# An antibody against the asparagine loop of a PTS IIB subunit

An asparagine flanked by glycines sits in a short loop at the heart of this site. Its amide can both donate and accept hydrogen bonds, and its neighbors have no side chains to shield the backbone. The target is subunit IIB of a PTS sugar transporter from Coriobacteriales, and the binder is an antibody Fv.

Target: MANKRVIIACGNGVATSTVVAAKVKDYCAANGVSIDVTQCRMIELHDKADDYDLVVTTGKFSDPDIKTPCIMAISLLTGINEEPTLQKIVAALQD

Starting design: VH: QVQLQQSGAEVMKPGASVKISCKGTGYTFNYADFEWVKQRPGHGLERIGEIIPGSEFTNYNEKFRGKATFTADKSSKTAYMQLSSLTSEDSAVYYCARNTGDGASMAYWGQGTSVTVSS VL: DVLMTQTPLSLPVSLGDQASISCRSSQSLVNSNGITWLEWYLQKPGQSPKLLIYKVSNRASGVPDRFSGSGSGTDFTLKISRVEAEDLGVYYCFQESVYGATFGGGTKLEIK

Backbone model:
Amino acid sequence: MANKRVIIACGNGVATSTVVAAKVKDYCAANGVSIDVTQCRMIELHDKADDYDLVVTTGKFSDPDIKTPCIMAISLLTGINEEPTLQKIVAALQD
Amino acid sequence: QVQLQQSGAEVMKPGASVKISCKGTGYTFNYADFEWVKQRPGHGLERIGEIIPGSEFTNYNEKFRGKATFTADKSSKTAYMQLSSLTSEDSAVYYCARNTGDGASMAYWGQGTSVTVSS
Amino acid sequence: DVLMTQTPLSLPVSLGDQASISCRSSQSLVNSNGITWLEWYLQKPGQSPKLLIYKVSNRASGVPDRFSGSGSGTDFTLKISRVEAEDLGVYYCFQESVYGATFGGGTKLEIK
Repeated sequence: MANKRVIIACGNGVATSTVVAAKVKDYCAANGVSIDVTQCRMIELHDKADDYDLVVTTGKFSDPDIKTPCIMAISLLTGINEEPTLQKIVAALQD
Repeated sequence: QVQLQQSGAEVMKPGASVKISCKGTGYTFNYADFEWVKQRPGHGLERIGEIIPGSEFTNYNEKFRGKATFTADKSSKTAYMQLSSLTSEDSAVYYCARNTGDGASMAYWGQGTSVTVSS
Repeated sequence: DVLMTQTPLSLPVSLGDQASISCRSSQSLVNSNGITWLEWYLQKPGQSPKLLIYKVSNRASGVPDRFSGSGSGTDFTLKISRVEAEDLGVYYCFQESVYGATFGGGTKLEIK
């Protein structure tokens, strides 16, 4: 059973995407979901997103040419109301 | 080719606010990162922060939190930085720059906007 | 934030010389995925900065192959194999890491 592949897109800065990646990876592991995480910049999503099982972003993102599900995860940066966002992510990876 | 055109020089009084524009081109405006950089006369470069216009994501160097505010207008493909409560320390050239899909953080630069704060 | 220390502050050269500029970070710049976001910029007098090198060693489009970048961890080098007049100006390193994003203080490359 292959790991689910998650791409996390944020700004140029490494700090914000690294915080989000760590929270997603840890929560998925605690719920029995093994994931491979890739970090990128939002400008890259158009070309990369459909290679993955889930897109997670730290801001609004909409692209009609992308089929992969996208979850906006600003709550993981603010720390406010994180649990519902993390539950959505796990649910999206469990089919 | 990506080109960034910034607004012209500003001469301001202490306590005022100024808004600098950075007009981008091309289809990727909404999800590019626009970085803002400060350079005081005789000093080096100092990163202020970034905005991704379509995502409404912003990130500020803590030193500039409350000083700088980023906005953008998608229809005109223009990013903005407002500087508030100006002091002589804010006299500088301000650059905007944007990334590319090849991983470069500040691949394209505007020409700079000079702000002079004088009493 | 990471402190980026550039040496030397000023580098006088003759045209045709090799030049070497050092950038040292106060923290390791290696990210969890093994990528180091270390870049070099050149600012000529009266001009905007221009990207030379990204991710330590990748030359930006249009940058001559006499420019090369190297290094890892905390120590990084920009080398110019044969300095030309168009290469004169102030060189800045720039990093992005979990500690934030910062420029080095600059190195002025100038004629002896």

HC and LC mark the binder's heavy and light chains, each numbered sequentially rather than by an antibody scheme. The asparagine is target N12. All structures and outcomes here are computational predictions, untested by experiment. Each variant is made from the running best, initially the starting design, and compared with it.

## CDR-H1 and its light-chain neighbors

Consider HC Y31Q/D33Q, which is predicted to weaken binding greatly. In the starting design, HC Y31 lies against target M42 and F61, hydrogen bonds to the backbone of target S62, and pairs its own backbone with that of target I43. HC D33 touches target G11 and N12 and bonds to the N12 backbone. The variant has no reliable pose, so its contacts are unknown. Glutamine lacks tyrosine's ring and is longer than aspartate, and either change could matter.

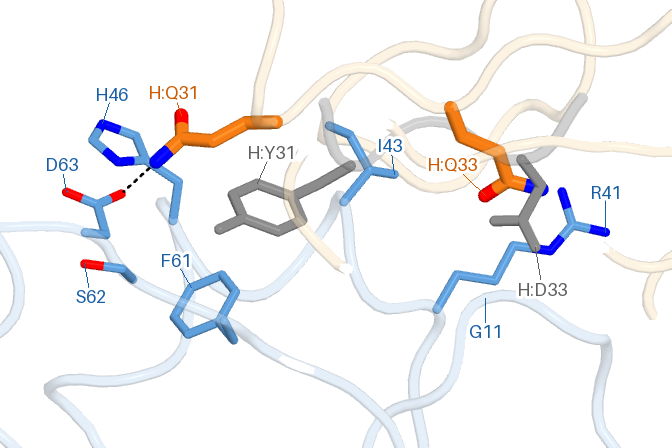
HC Y31Q/D33Q near target G11, I43, F61 and S62, with old side chains gray, new ones orange and target residues blue. In every panel, a dashed line is a polar contact in that particular model; the discussion ignores those that don't recur across predictions.

The HC D33E/LC W37Y variant is expected to bind far less tightly than the running best, and it cannot be docked with confidence. Glutamate keeps the charge of HC D33 but carries it one carbon further, perhaps too far for the space beside target N12. LC W37, in CDR-L1, rests on target V14 and R41, and tyrosine offers them a smaller ring. This pair alone cannot tell us which substitution is responsible.

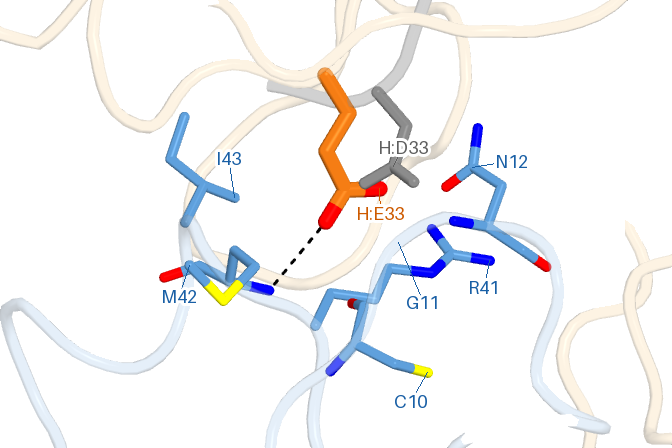
HC D33E beside target G11, N12 and R41.

LC N31V/S97T probably leaves the binder holding the target less tightly. LC V31 lies against target V14, as the asparagine did. LC S97, in CDR-L3, grazes target V14 and A15, whereas threonine grazes only A15, which LC V98 now contacts too. Valine against valine looks sensible, and these small shifts do not explain the loss.

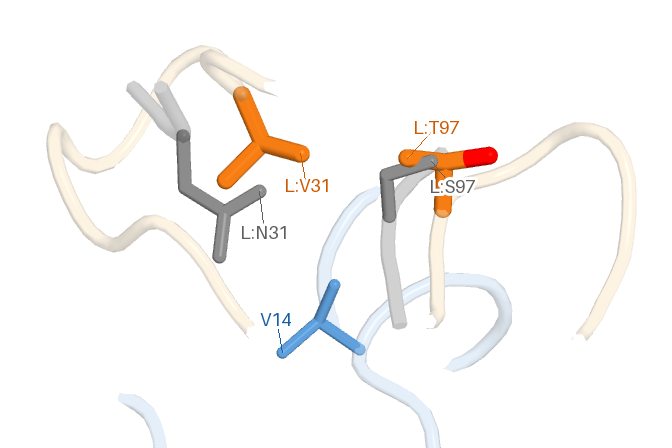
LC N31V/S97T with target V14.

Now take HC D33Y/LC S97Q, where the prediction is much weaker binding. Both side chains grow, and no dependable pose emerges. A tyrosine ring may crowd target G11 and N12 where the short aspartate fitted. Glutamine could also be awkward beside target V14 and A15, so the cause stays open.

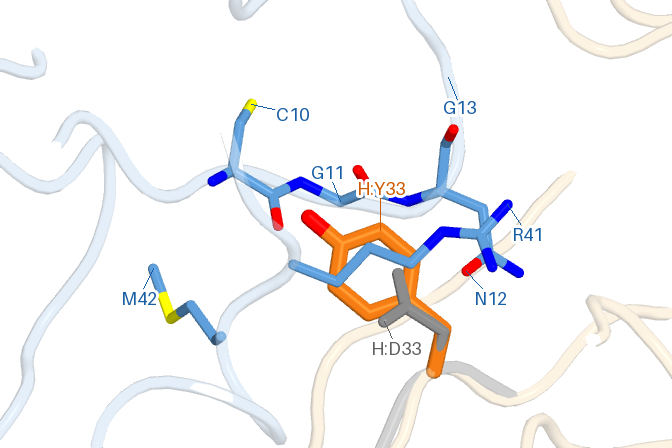
HC D33Y overlaid on the earlier pose, near target G11, N12 and G13.

## The polar contacts around target N12 and R41

The HC S55V/LC E96I variant should, by prediction, bind far more weakly than the running best. HC S55, in CDR-H2, nestles against target M42, G59 and K60, with a backbone-to-backbone hydrogen bond to K60. LC E96 touches target N12 and forms a salt bridge with target R41. The new pose is uncertain, but isoleucine cannot make polar contacts with its side chain, and branched valine may disturb the backbone pairing.

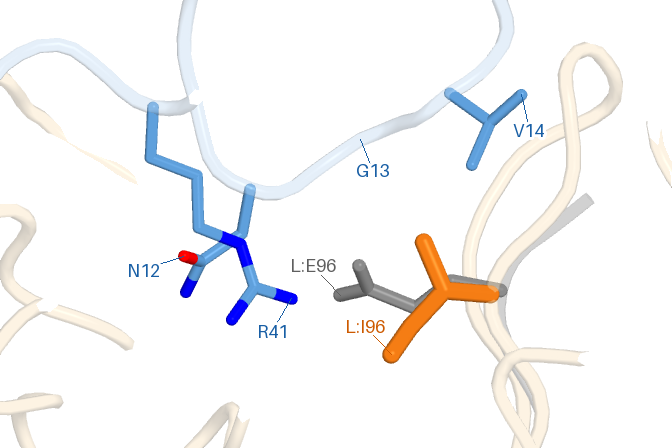
LC E96I overlaid on the earlier pose, among target N12, G13, V14 and R41.

HC E50Q/N99Q probably leaves the binder with a much looser grip, and without a convincing pose. HC E50 hydrogen bonds to the backbone of target N12 and G13. Backbone NH groups suit a carboxylate, and glutamine turns one accepting oxygen into a donor. HC N99, in CDR-H3, bonds to target N12 and touches I43, so lengthening it may misplace its amide. Even conservative substitutions can upset such directional contacts.

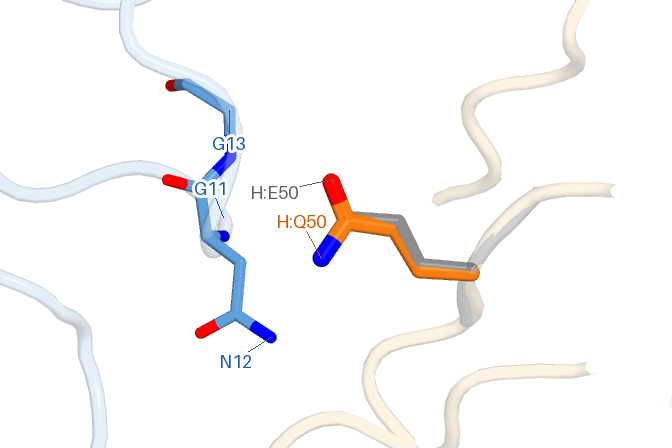
HC E50Q overlaid on the earlier pose, facing target G11, N12 and G13.

Consider HC A104E/LC W37Y, which is computed to worsen binding sharply. HC A104 only brushes target R41, while LC W37 lies against that same arginine. A glutamate here might seem to offer a salt bridge, but there is no trustworthy pose to show one. It may lack room, or be repelled by nearby target E44, though its effect cannot be separated from the ring change.

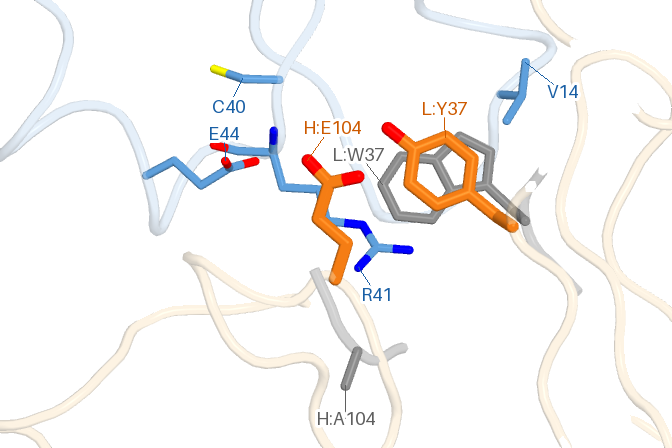
HC A104E/LC W37Y overlaid on the earlier pose, near target V14, R41 and E44.

## CDR-H2 and the surfaces it meets

The HC Y31D/S55R variant is expected to bind much less tightly than the running best. Its placement is unresolved, and both substitutions are suspect. Aspartate puts a charge where the HC Y31 ring covered hydrophobic target M42 and F61. Arginine puts a long, positive side chain where HC S55 fitted beside target K60, itself positive.

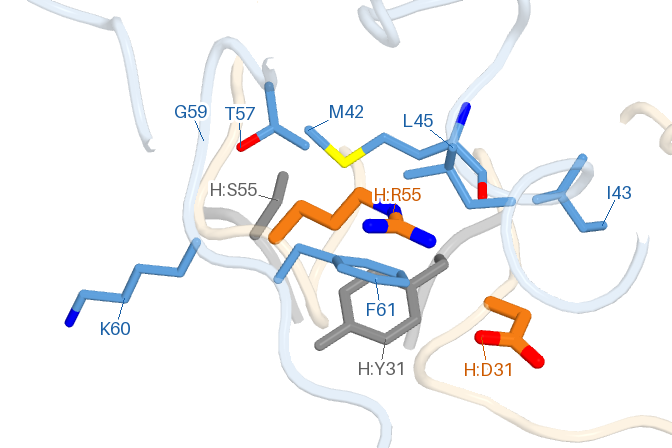
HC Y31D/S55R overlaid on the earlier pose, near target M42, K60 and F61.

Probably, HC S55L/LC W37Y leaves the binder attached far more weakly. Leucine could in principle suit target M42, and tyrosine keeps a ring for target V14 and R41, yet no credible pose results. Valine, arginine and leucine at HC 55 all appear in poor variants. That suggests little room against target G59 and K60, although none is tested alone.

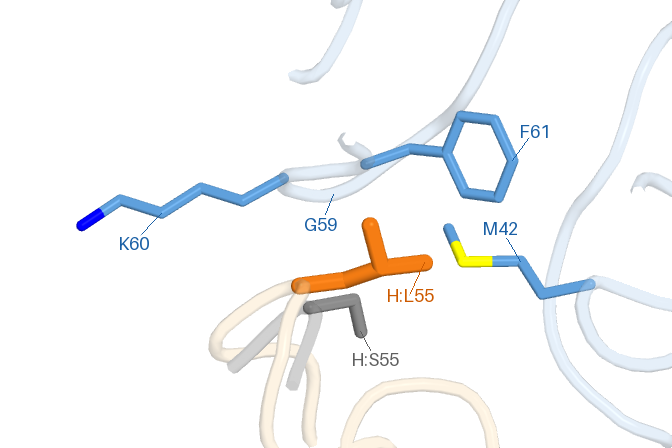
HC S55L overlaid on the earlier pose, beside target M42, G59 and K60.

Next comes HC F57L/A104Y, with a large predicted drop in binding. HC F57 spreads over target G11, T16 and L77, and leucine keeps the hydrophobicity but loses the flat face. Tyrosine adds considerable bulk at HC 104, beside target R41. With no settled pose, lost packing and new crowding are both plausible.

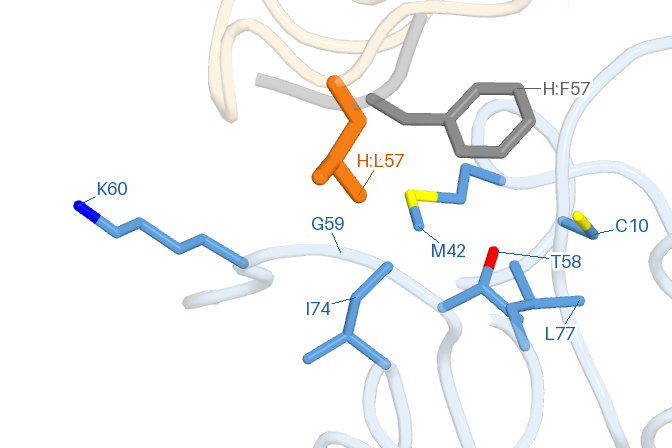
HC F57L overlaid on the earlier pose, near target C10, T58 and L77.

The HC E50S/LC N31W variant should bind far less well than the running best, according to the prediction, and its position is again unclear. Serine is probably too short to reach the backbone of target N12 and G13 as HC E50 does. Tryptophan, meanwhile, needs much more space against target V14 than LC N31 occupies.

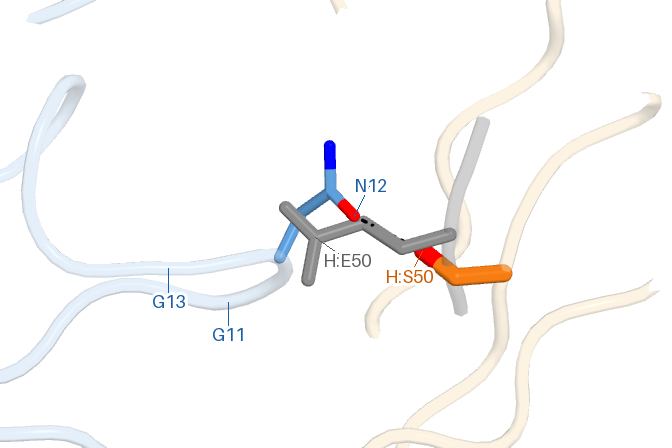
HC E50S opposite target G11, N12 and G13.

## CDR-H3 and the helix at target I43

HC T100H/G101P probably leaves the binder holding the target more tightly, and it becomes the running best. HC H100 only skims target I43, as the threonine did. HC G101 had fleeting contact with target I43 and E44, whereas proline sits firmly against I43. Its ring supplies hydrophobic surface and may stiffen the loop, a plausible explanation that the paired substitution cannot prove. Elsewhere, LC S32 gains a hydrogen bond to target Q39, while HC D33 and E50 lose their packing on target G11.

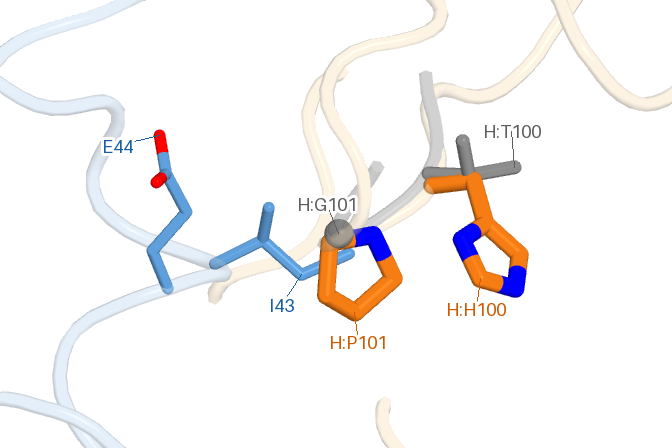
HC T100H/G101P next to target I43 and E44.

Consider HC Y31Q/H100R, which is predicted to weaken binding severely and yields no believable pose. HC H100 has little contact with target I43 to lose, though arginine adds length and charge. Glutamine again removes the HC Y31 ring from target M42 and F61. Every replacement of this tyrosine accompanies a large loss, which points to the ring without isolating it.

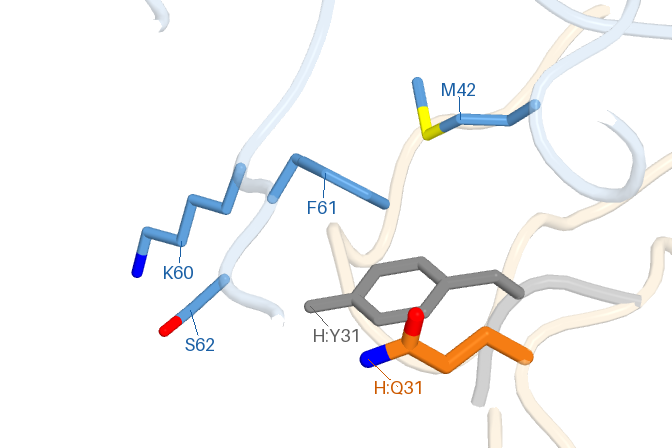
HC Y31Q overlaid on the earlier pose, near target M42, F61 and S62.

## The loop and helix from target N12 to T18

The HC D33N/E50L variant is expected to bind far less tightly than the running best. HC D33 and E50 both hydrogen bond to the backbone of the target's asparagine loop, and this variant removes both charges. Asparagine retains some bonding ability, but a leucine side chain has none. The pose is undetermined, so unsatisfied backbone groups are only a likely explanation.

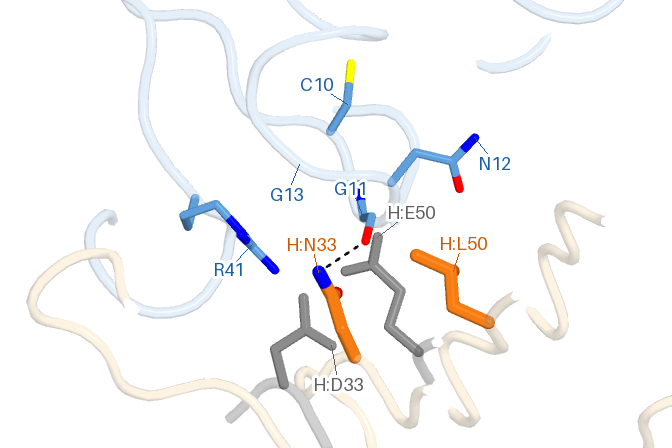
HC D33N/E50L around target G11, N12 and G13.

Probably, HC D33T/LC W37Y leaves the binder gripping the target more tightly, and this pair is carried into the running best. HC T33 still touches target N12 but gives up the aspartate's backbone hydrogen bond. LC Y37 covers target V14 and R41, as tryptophan did. HC E50 now fits against target G11 and N12, and HC F57 trades target T16 for T58.

A small, neutral residue at HC 33 may let the neighboring glutamate settle against the loop. Notice that LC W37Y also appears in three poor variants, so it is evidently acceptable in some settings. Its partners and the CDR-H3 sequence both differ there, and neither substitution here earns sole credit.

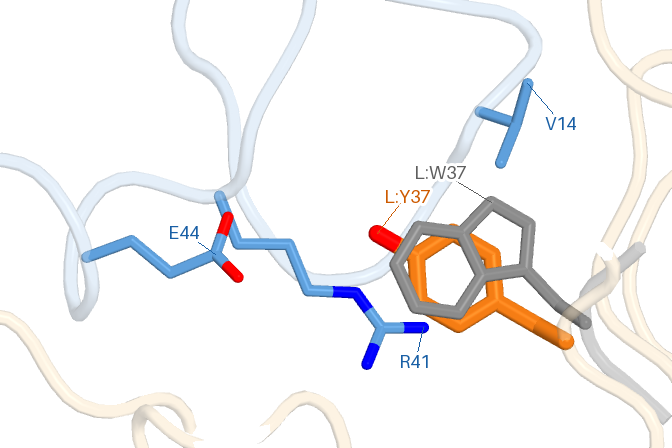
LC W37Y with target V14, R41 and E44.

Take HC N30S/LC V98G, which is computed to weaken binding. HC N30 just reaches target I43, and serine keeps no lasting contact. LC V98 rests on target T18, while glycine merely grazes target G13, A15 and T16. HC Y31 loses its hydrogen bonds to target I43 and S62, and HC S55 loses its bond to target K60. In exchange, HC Y31 leans on target I43 and bonds to D63, and LC Y37 bonds to target E44. Removing the valine may let the binder shift, and the new contacts apparently do not compensate.

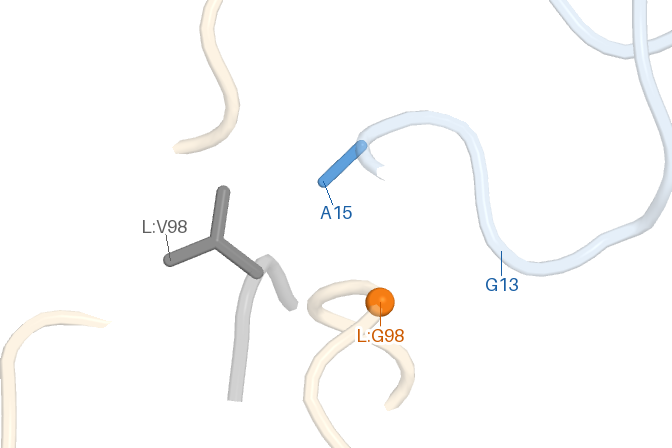
LC V98G near target G13 and A15, with the old binder overlaid on the new pose.

## What the target wants

The best design overall carries HC D33T/T100H/G101P and LC W37Y. It has a confidently modelled interface and is predicted to bind more tightly than the starting design.

Final design: VH: QVQLQQSGAEVMKPGASVKISCKGTGYTFNYATFEWVKQRPGHGLERIGEIIPGSEFTNYNEKFRGKATFTADKSSKTAYMQLSSLTSEDSAVYYCARNHPDGASMAYWGQGTSVTVSS VL: DVLMTQTPLSLPVSLGDQASISCRSSQSLVNSNGITYLEWYLQKPGQSPKLLIYKVSNRASGVPDRFSGSGSGTDFTLKISRVEAEDLGVYYCFQESVYGATFGGGTKLEIK

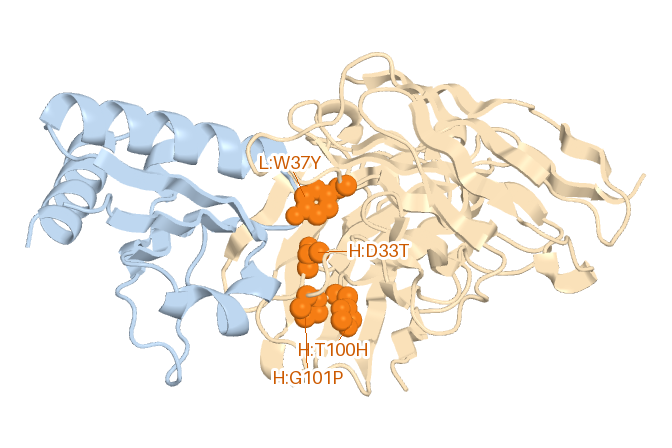
The whole final complex, with the target pale blue, the binder pale orange and the side chains that differ from the start as orange spheres.

The predictions favor a polar cradle for target N12, formed by HC E35, E50, N99 and S105, with the HC E50 carboxylate facing the loop backbone and a compact threonine at HC 33. LC E96 adds a hydrogen bond to the backbone of target V14, though the final model does not show its earlier salt bridge.

Around this center, they favor rings and hydrophobic side chains: HC Y31 on target M42 and F61, HC P101 on target I43, HC F57 on target C10, G11 and T58, LC Y37 on target V14 and R41, and LC V98 on target T18. Target K60 is met by the backbone of a small HC S55 and a salt bridge from HC E56.

The changes to avoid are added bulk at HC 33, 55 or 104, loss of the acids at HC 50 or LC 96, and removal of the HC 31 and HC 57 rings or the LC 98 valine. Since every variant pairs two substitutions, these preferences remain inferences from the predictions.